# An antibody Fv against a PIN family toxin

The binder covers a largely helical surface of its target, a putative PIN family toxin from a bacterial toxin-antitoxin system. Leucines and aromatic rings lie there among glutamates and small polar side chains.

Target: MKKKLKKQGNSKIVKVVIDTNVLVSGLLTPNGNSAKIISLLLNEKIKILYDNRILEEYKEVLSRDRFGFNYEYIDALIEFIKQDGIFILAEPIADRIKDENDKKFLEVARSGDAKYLITGNKAHFPEEKIIVNPTGFLESL

Starting Fv: VH: QVQLVQSGAEVKKPGSSVKVSCKASGYTSTNYSINWVRQAPGQGLEWMGRVDLEDGKTDYAEKFKKRVTITADKSTSTAYMELSSLRSEDTAVYYCARQRKTLRGLQYWGQGTLVTVSS VL: EIVLTQSPDFQSVTPKEKVTITCSANSALSFLYWYQQKPDQSPKLWVHGLNILNSGVPSRFSGSGSGTDFTLTINSLEAEDAATYYCHHSSSTTSTFGGGTKVEIK

This is the structural model for those sequences.
């Protein structure tokens, strides 16, 4: 999916799918590139696409004790995504990918016409121009 | 881009009222609240209250509850703050600020409106 | 009601030195926000929730703390960091600010 951004100033917000590892990295490293992406999301500069499978993974992973994240903050972040993001009824894909649990991100990205799927592990996905790491996404802005 | 533009500075007499407007523009939804925060000269930030743009629900600081009325017109994305029975200590810059529903940070601020209550 | 107490009220600091600003709450908070305000300007959201720096905030800033005690740190003060910093908490019905900490270059 290769839609160009409109050049008419503030008329269109970039739609993205965000892999869970980007949220983890952003909360662990508050001055890193993944944290900048979280800040863009919280400032409504980008729109996150999701489905229930993605939200459940976010909740499960971000709540793991080893990360030590504040549970109420994680709940608030998930609720923000539900309220500000775009829910997608995703179509199954036939693509083979390294980790089948990651299919949901690509399914939502394709079905929702996402500009980018942002992931820390590009190797887990097919080679496609929409698949970018946090640094690549920020450079595309 | 999101902008909050407030009405211009006002000079008022004690005992009168003032109504300040705050218009949101740019890419926004109505899924937010507009907060009113004032700052007297040389002083800190003081929260007055807020209005939810979607349903019109208001919350007021106890200090201002009897004198402040905050309203919204979602068709124009404009919030209003009216402060009555003005006194000299109400001289301040009045800010509006946009608040996310869940994470409650004040992410965008208006330019501020100076209200001077002359004695 | 939630009361936020900032310390110190004022700090004059040599460039490149560390600045520490504290915010203490009268009851435990799940998260707290920080704002920077320069003279004659509107406040700017500086730190989201616990520790996410807002867009454009230099990496020399960090937020920390939990429960009742929160800290904003500037690890090497730059001239452009001279400002007043406010902590902030908001609940479903109320909102409150700390009293502010003015930071100046010595």
């Amino acid at each position: 999916m290769k839609k160009k951004l409109k050049k008419q100033g503030n008329s269109k917000i970039v739609k993205v799918v965000i892999d869970t590892n980007v949220l983890v990295s952003g909360l662990l490293t508050p001055n890193g590139n993944s944290a900048k992406i979280i800040s863009l999301l919280l400032n409504e500069k980008i729109k996150i696409l999701y489905d229930n499978r993605i939200l459940e993974e976010y909740k499960e992973v971000l709540s793991r004790d080893r990360f030590g994240f504040n549970y109420e903050y994680i709940d608030a972040l998930i609720e923000f995504i539900k309220q500000d993001g775009i829910f997608i009824l995703a179509e199954p894909i036939a693509d083979r990918i390294k980790d089948e649990n990651d299919k949901k991100f690509l399914e939502v990205a394709r079905s929702g016409d996402a500009k980018y799927l942002i992931t820390g592990n590009k190797a887990h996905f097919p080679e496609e121009k929409i698949i970018v790491n946090p640094t690549g996404f920020l450079e595309s802005l | 881009q999101v902008q909050l533009v407030q009405s211009g500075a006002e000079v008022k007499k004690p005992g009168s009222s003032v109504k300040v407007s705050c218009k949101a523009s740019g890419y926004t939804s109505t899924n937010y609240s507009i907060n009113w925060v004032r700052q007297a000269p040389g002083q800190g930030l003081e929260w007055m209250g807020r209005v939810d743009l979607e349903d019109g629900k208001t919350d007021y600081a106890e200090k201002f509850k009897k004198r402040v009325t905050i309203t919204a017109d979602k068709s124009t994305s404009t919030a209003y703050m009216e402060l009555s029975s003005l006194r000299s200590e109400d001289t301040a810059v009045y800010y509006c600020a946009r608040q996310r529903k869940t994470l409650r940070g004040l992410q965008y601020w208006g330019q501020g409106t100076l209200v001077t209550v002359s004695s | 009601e939630i009361v936020l107490t900032q310390s110190p009220d004022f700090q004059s600091v040599t460039p490149k030195e560390k600045v520490t600003i504290t915010c203490s709450a009268n009851s435990a908070l799940s998260f707290l926000y920080w704002y920077q305000q320069k003279p004659d300007q509107s406040p700017k959201l500086w730190v989201h929730g616990l520790n996410i720096l807002n867009s454009g905030v230099p990496s020399r800033f960090s937020g920390s703390g939990s429960g009742t005690d929160f800290t904003l740190t500037i690890n090497s003060l730059e001239a452009e960091d001279a400002a007043t910093y406010y902590c902030h908490h908001s609940s479903s019905t109320t909102s409150t600010f700390g009293g502010g900490t003015k930071v100046e270059i010595k």

Nothing here is measured: the structures are models, and every effect on binding is a computed judgment of the modelled interface. Each candidate is built on the incumbent, the best design so far, and its swaps carry forward only if it takes over. Binder residues are marked VH or VL and numbered sequentially along each chain; unmarked residues are the target's.

## 1. VL N51R

VL N51, in CDR-L2, rests against P30. The VL N51R variant is predicted to bind the target less well than the starting design. Arginine still reaches P30, but VL L50 leaves N70. A long, charged side chain probably has little to gain from a nonpolar proline ring.

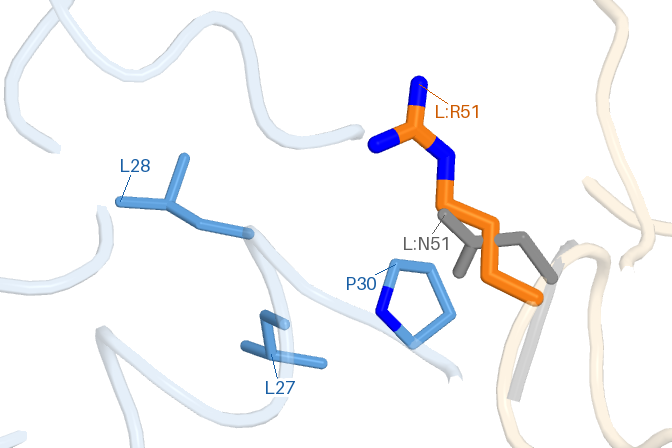
VL N51R near L27, L28 and P30, with the old side chain gray, the new one orange and target residues blue. Each close-up shows one of several predicted models, with close polar atoms joined by dashes; the discussion ignores those that don't recur across predictions.

## 2. VL F31G + VL N51R + VL I52T

VL F31 lies against Y73, VL N51 against P30 and VL I52 against L27. Introduced together, these swaps produce a large predicted loss in binding. No reliable pose emerges. Stripping nonpolar surface from both CDR-L1 and CDR-L2 is a plausible cause, though the blame cannot be apportioned.

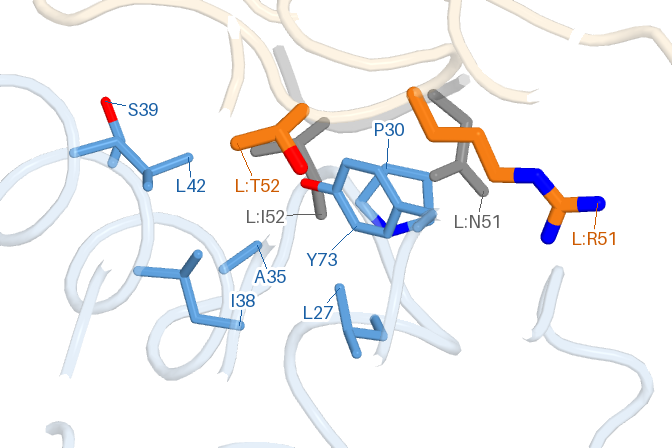
VL I52T + VL N51R near L27, P30, A35, I38, S39, L42 and Y73.

## 3. VH Q107D

Here VH Q107D is examined, at a CDR-H3 position that grazes L42, N43 and E44. Predicted binding is essentially unaffected, and the incumbent stays. Aspartate makes no lasting contact, which suggests that the glutamine contributes little in this design.

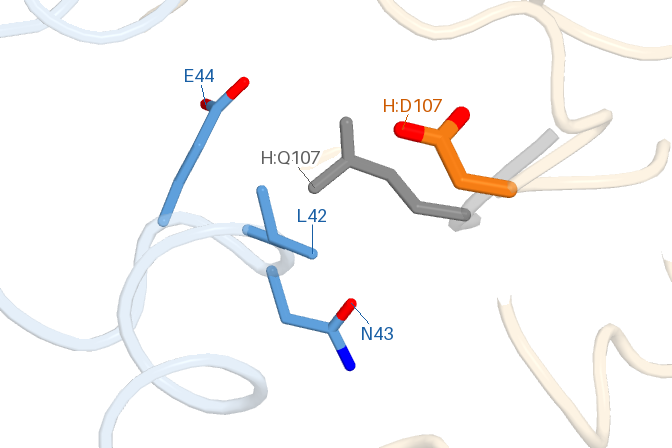
VH Q107D near L42, N43 and E44.

## 4. VH K101N

VH K101, in CDR-H3, only brushes Q83. The VH K101N variant is modelled as a worse binder than the incumbent. Asparagine meets F80, but the pose shifts. VH R104 moves onto L42, E44 and F80, while VH R100 and VH L103 leave F80 and VH T102 leaves E79. The new contacts apparently fail to repay the old.

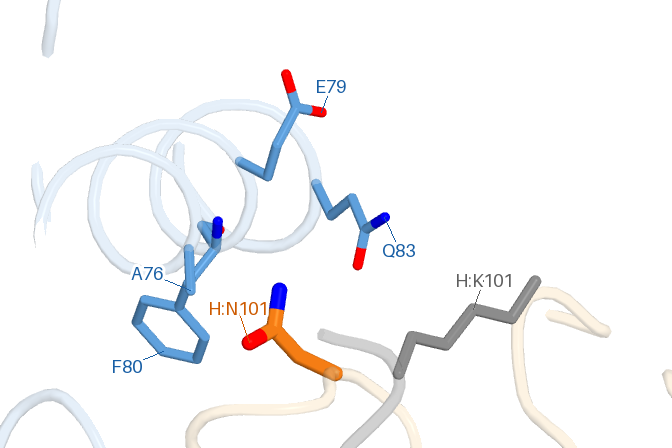
VH K101N near A76, E79, F80 and Q83.

## 5. VH T102P + VH L103F + VL N51T

VH T102 touches E79 and F80, VH L103 nestles among L42, Y73, A76, L77 and F80, and VL N51 meets P30. In the incumbent, these swaps bring a large computed loss in binding. The complex has no dependable pose. Proline may distort CDR-H3, or phenylalanine may overfill the leucine's niche, but no swap is isolated.

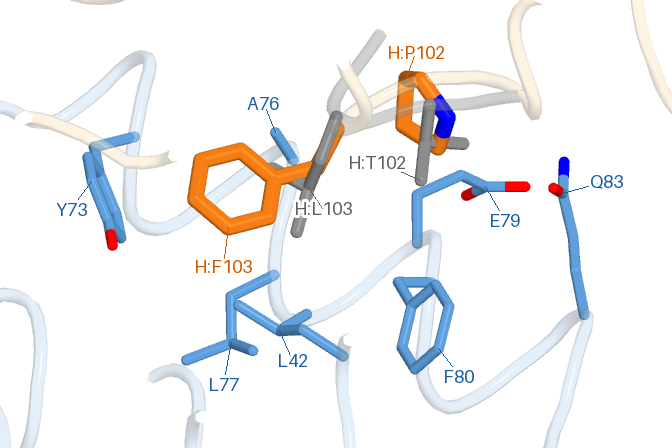
VH L103F + VH T102P near L42, Y73, A76, L77, E79, F80 and Q83.

## 6. VH S29F

This candidate carries VH S29F, at a CDR-H1 position without steady target contact. Predicted binding is enhanced, and it becomes the incumbent. Phenylalanine also stays clear of the target. The VL L53 backbone gains a hydrogen bond to S39, but so it does in candidates 1 and 3, so contacts do not explain the gain. The ring may support its own loop.

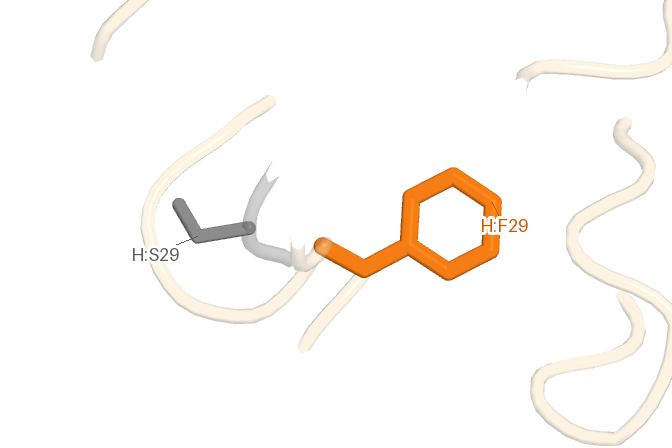
VH S29F, with the old binder laid onto the new pose and no target residue close enough to draw.

## 7. VL L53G

VL L53 now hydrogen-bonds to S39 through its backbone. The VL L53G variant is expected to bind less well than the incumbent. Glycine only skims P30 and S39, and the bond disappears. Since the backbone atoms remain, the likely cause is a looser CDR-L2.

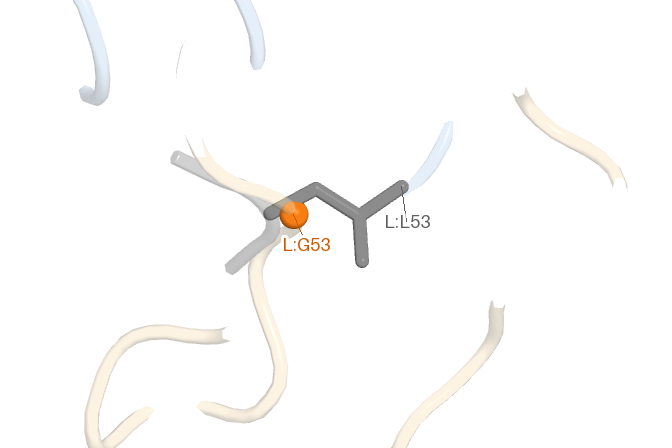
VL L53G, with no target residue close enough to draw.

## 8. VL F31L

The ring of VL F31 lies against E72 and Y73. Introducing VL F31L produces a large predicted loss in binding. Leucine keeps only Y73, the pose shifts, and VH R100 loses its salt bridge to E44. A broad aromatic face seems to seat the binder in a way that leucine cannot.

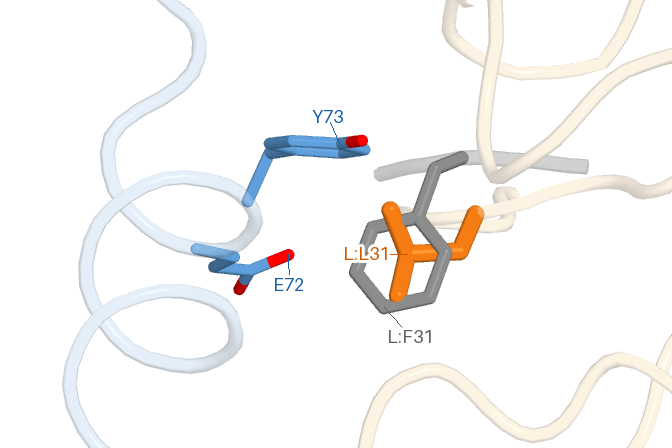
VL F31L beside E72 and Y73.

## 9. VL H48V

Next comes VL H48V, at a framework histidine that presses on L42. Modelled binding is sharply diminished. Valine hardly reaches L42, VL L50 leaves Y73, and VH Y108 loses its hydrogen bond to the N43 backbone. The shorter side chain probably leaves a gap that unsettles both chains.

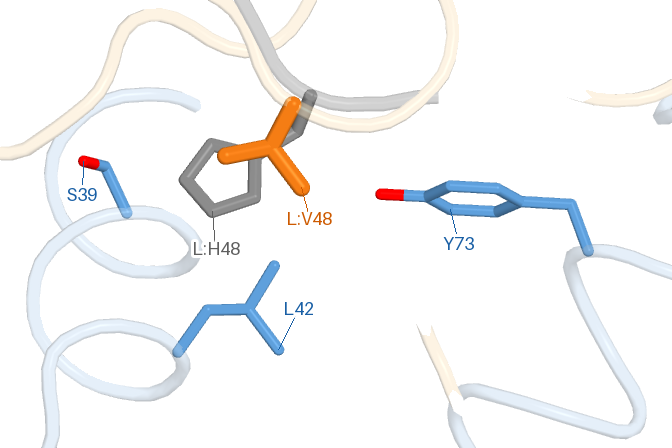
VL H48V near S39, L42 and Y73.

## 10. VL I52L

In the incumbent, VL I52 rests on S39. The VL I52L variant is predicted to be about as good a binder, and is not retained. Leucine settles against A35, I38 and L42 instead. This patch appears to accept either aliphatic shape, and the added contacts bring no evident advantage.

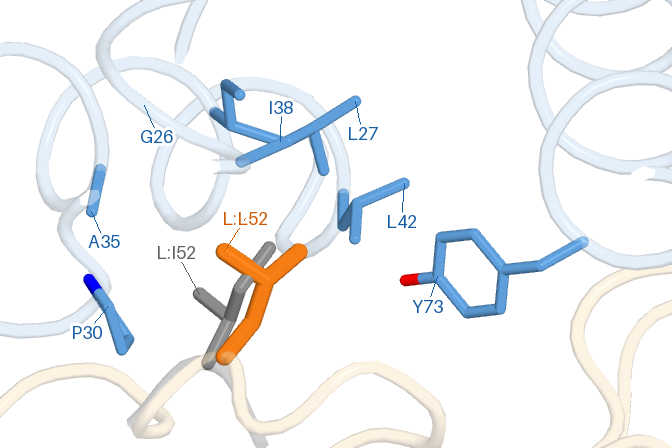
VL I52L near G26, L27, P30, A35, I38, L42 and Y73.

## 11. VH R100N + VH T102F + VL N51F

VH R100 forms salt bridges with E44 and D84 and leans on F80. VH T102 touches A76 and E79, and VL N51 now only grazes P30. Together the swaps produce a predicted gain in binding, and all enter the new incumbent.

VH N100 keeps F80 but gives up the salt bridges. VH F102 extends its predecessor's reach to Q83, VL F51 lies on P30, and VL I52 picks up A35. Added nonpolar packing plausibly outweighs the lost charge pairs, though this candidate cannot divide the credit.

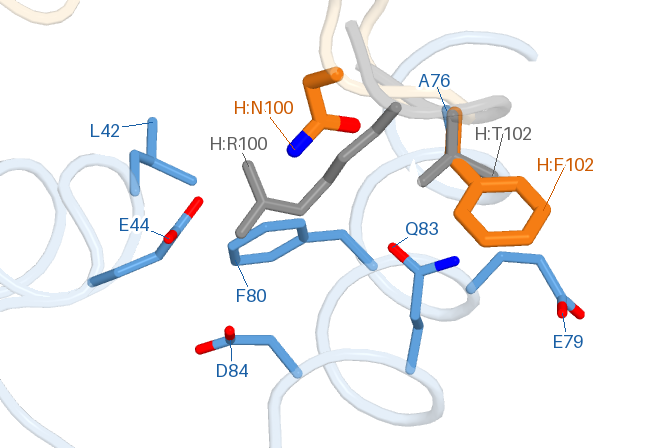
VH T102F + VH R100N near L42, E44, A76, E79, F80, Q83 and D84.

## 12. VH F102I

Here VH F102I replaces the ring that covers A76, E79 and Q83. Computed binding is about unchanged, so phenylalanine stays. Isoleucine covers the same residues and also F80, suggesting that this helix face needs no aromatic partner.

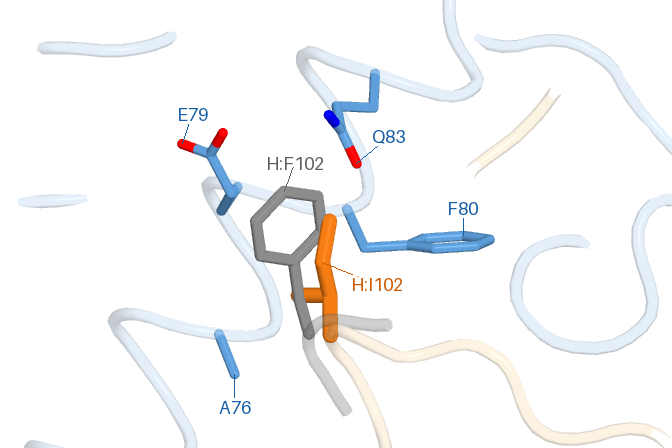
VH F102I against A76, E79, F80 and Q83.

## 13. VH N31R

VH N31, in CDR-H1, touches Q83 and hydrogen-bonds to it through the binder's backbone. The VH N31R variant matches the incumbent in predicted binding and is set aside. Arginine bonds to the backbone of Q83 instead, apparently an even exchange of polar contacts.

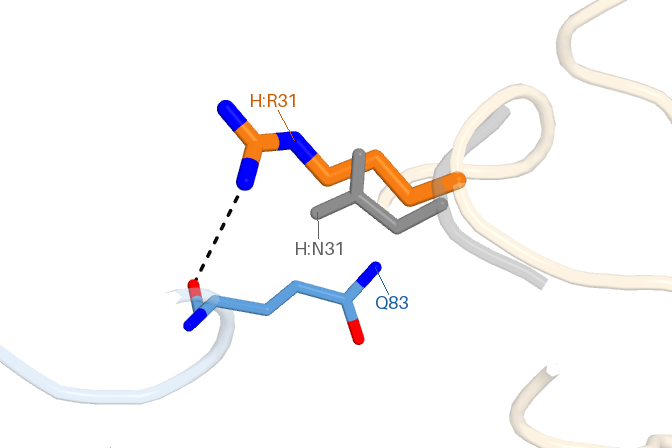
VH N31R beside Q83.

## 14. VL F51T

VL F51 lies on P30. Placed in the incumbent, VL F51T produces a large predicted loss in binding. Threonine still touches P30, but VL L50 leaves Y73, and VL I52 leaves P30 and A35. Asparagine and arginine reach the proline too, so contact alone seems insufficient. An aromatic face probably suits that ring better and holds the neighboring loop residues in place.

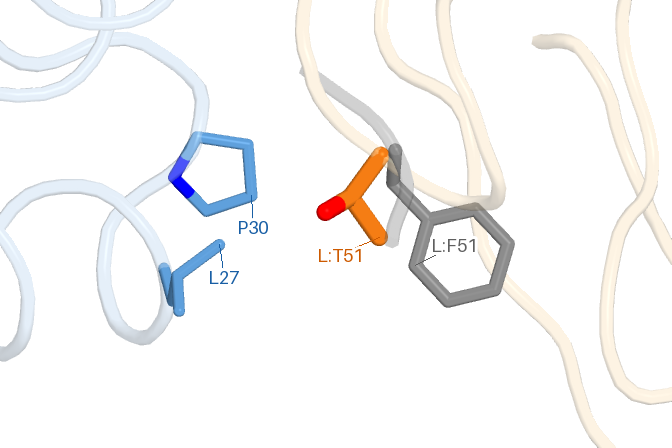
VL F51T near L27 and P30.

## 15. VH G105E

This candidate introduces VH G105E, at a CDR-H3 glycine with no lasting target contact. Modelled binding is enhanced, making it the incumbent. Glutamate merely brushes L42, but VH F102 gains F80, VH L103 gains L42, and VL H48 hydrogen-bonds to S39. Meanwhile VH N100 leaves F80 and VH Q107 loses a bond to N43. The benefit is probably indirect, perhaps from restraining the loop.

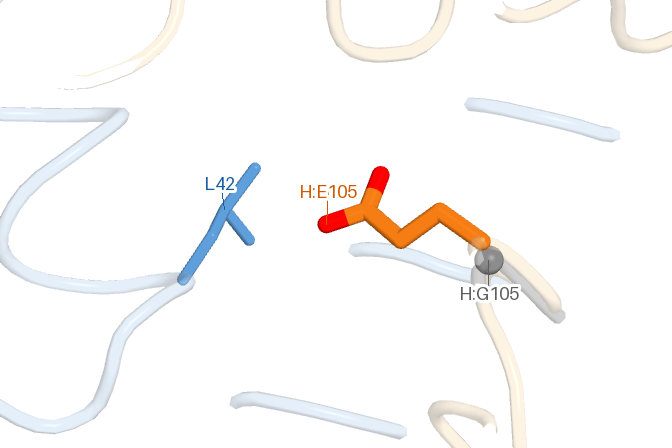
VH G105E near L42.

## 16. VL S30N

VL S30, in CDR-L1, touches and hydrogen-bonds to E72. The VL S30N variant is predicted to bind about as well as the incumbent, which stands. Asparagine keeps these interactions and adds a bond from its backbone to N70. Either small polar residue seems adequate.

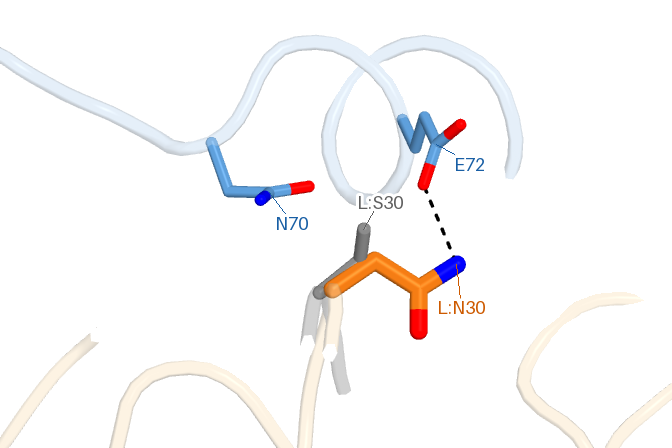
VL S30N beside N70 and E72.

## What the target wants from a binder

The best design is candidate 15, with VH S29F + VH R100N + VH T102F + VH G105E + VL N51F. Its interface is modelled with confidence, and its predicted binding is far better than the starting design's.

Final Fv: VH: QVQLVQSGAEVKKPGSSVKVSCKASGYTFTNYSINWVRQAPGQGLEWMGRVDLEDGKTDYAEKFKKRVTITADKSTSTAYMELSSLRSEDTAVYYCARQNKFLRELQYWGQGTLVTVSS VL: EIVLTQSPDFQSVTPKEKVTITCSANSALSFLYWYQQKPDQSPKLWVHGLFILNSGVPSRFSGSGSGTDFTLTINSLEAEDAATYYCHHSSSTTSTFGGGTKVEIK

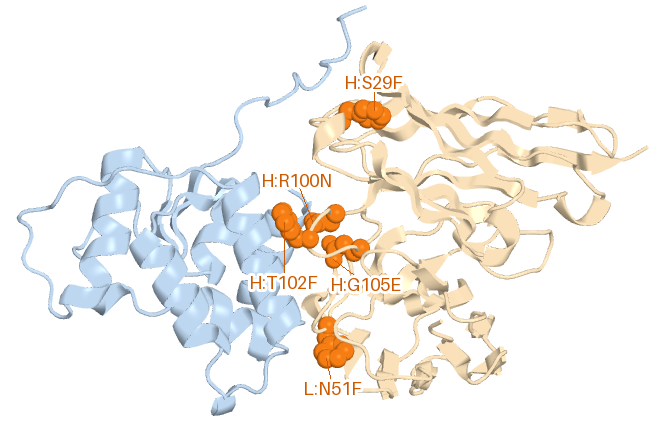
The final complex, with the target pale blue, the binder pale orange and side chains that differ from the start as orange spheres.

The predictions favor rings at VL 31 against E72 and Y73, at VL 48 against S39 and L42, and at VL 51 against P30. VL 52 takes isoleucine or leucine. In CDR-H3, phenylalanine or isoleucine at VH 102 covers A76, E79, F80 and Q83, while VH L103, never changed alone, sits among L42, Y73, A76 and F80.

Polar contacts complete the modelled interface. A small polar residue at VL 30 meets E72, VL N54 and VL S55 bond to S39 and N43, and VH R98 pairs with E44. The salt bridges of VH R100 appear dispensable alongside the accompanying swaps. VH F29 and VH E105 are favored despite little or no target contact.

The predictions argue against shrinking the rings at VL 31, VL 48 or VL 51, and against arginine at VL 51, glycine at VL 53 or asparagine at VH 101.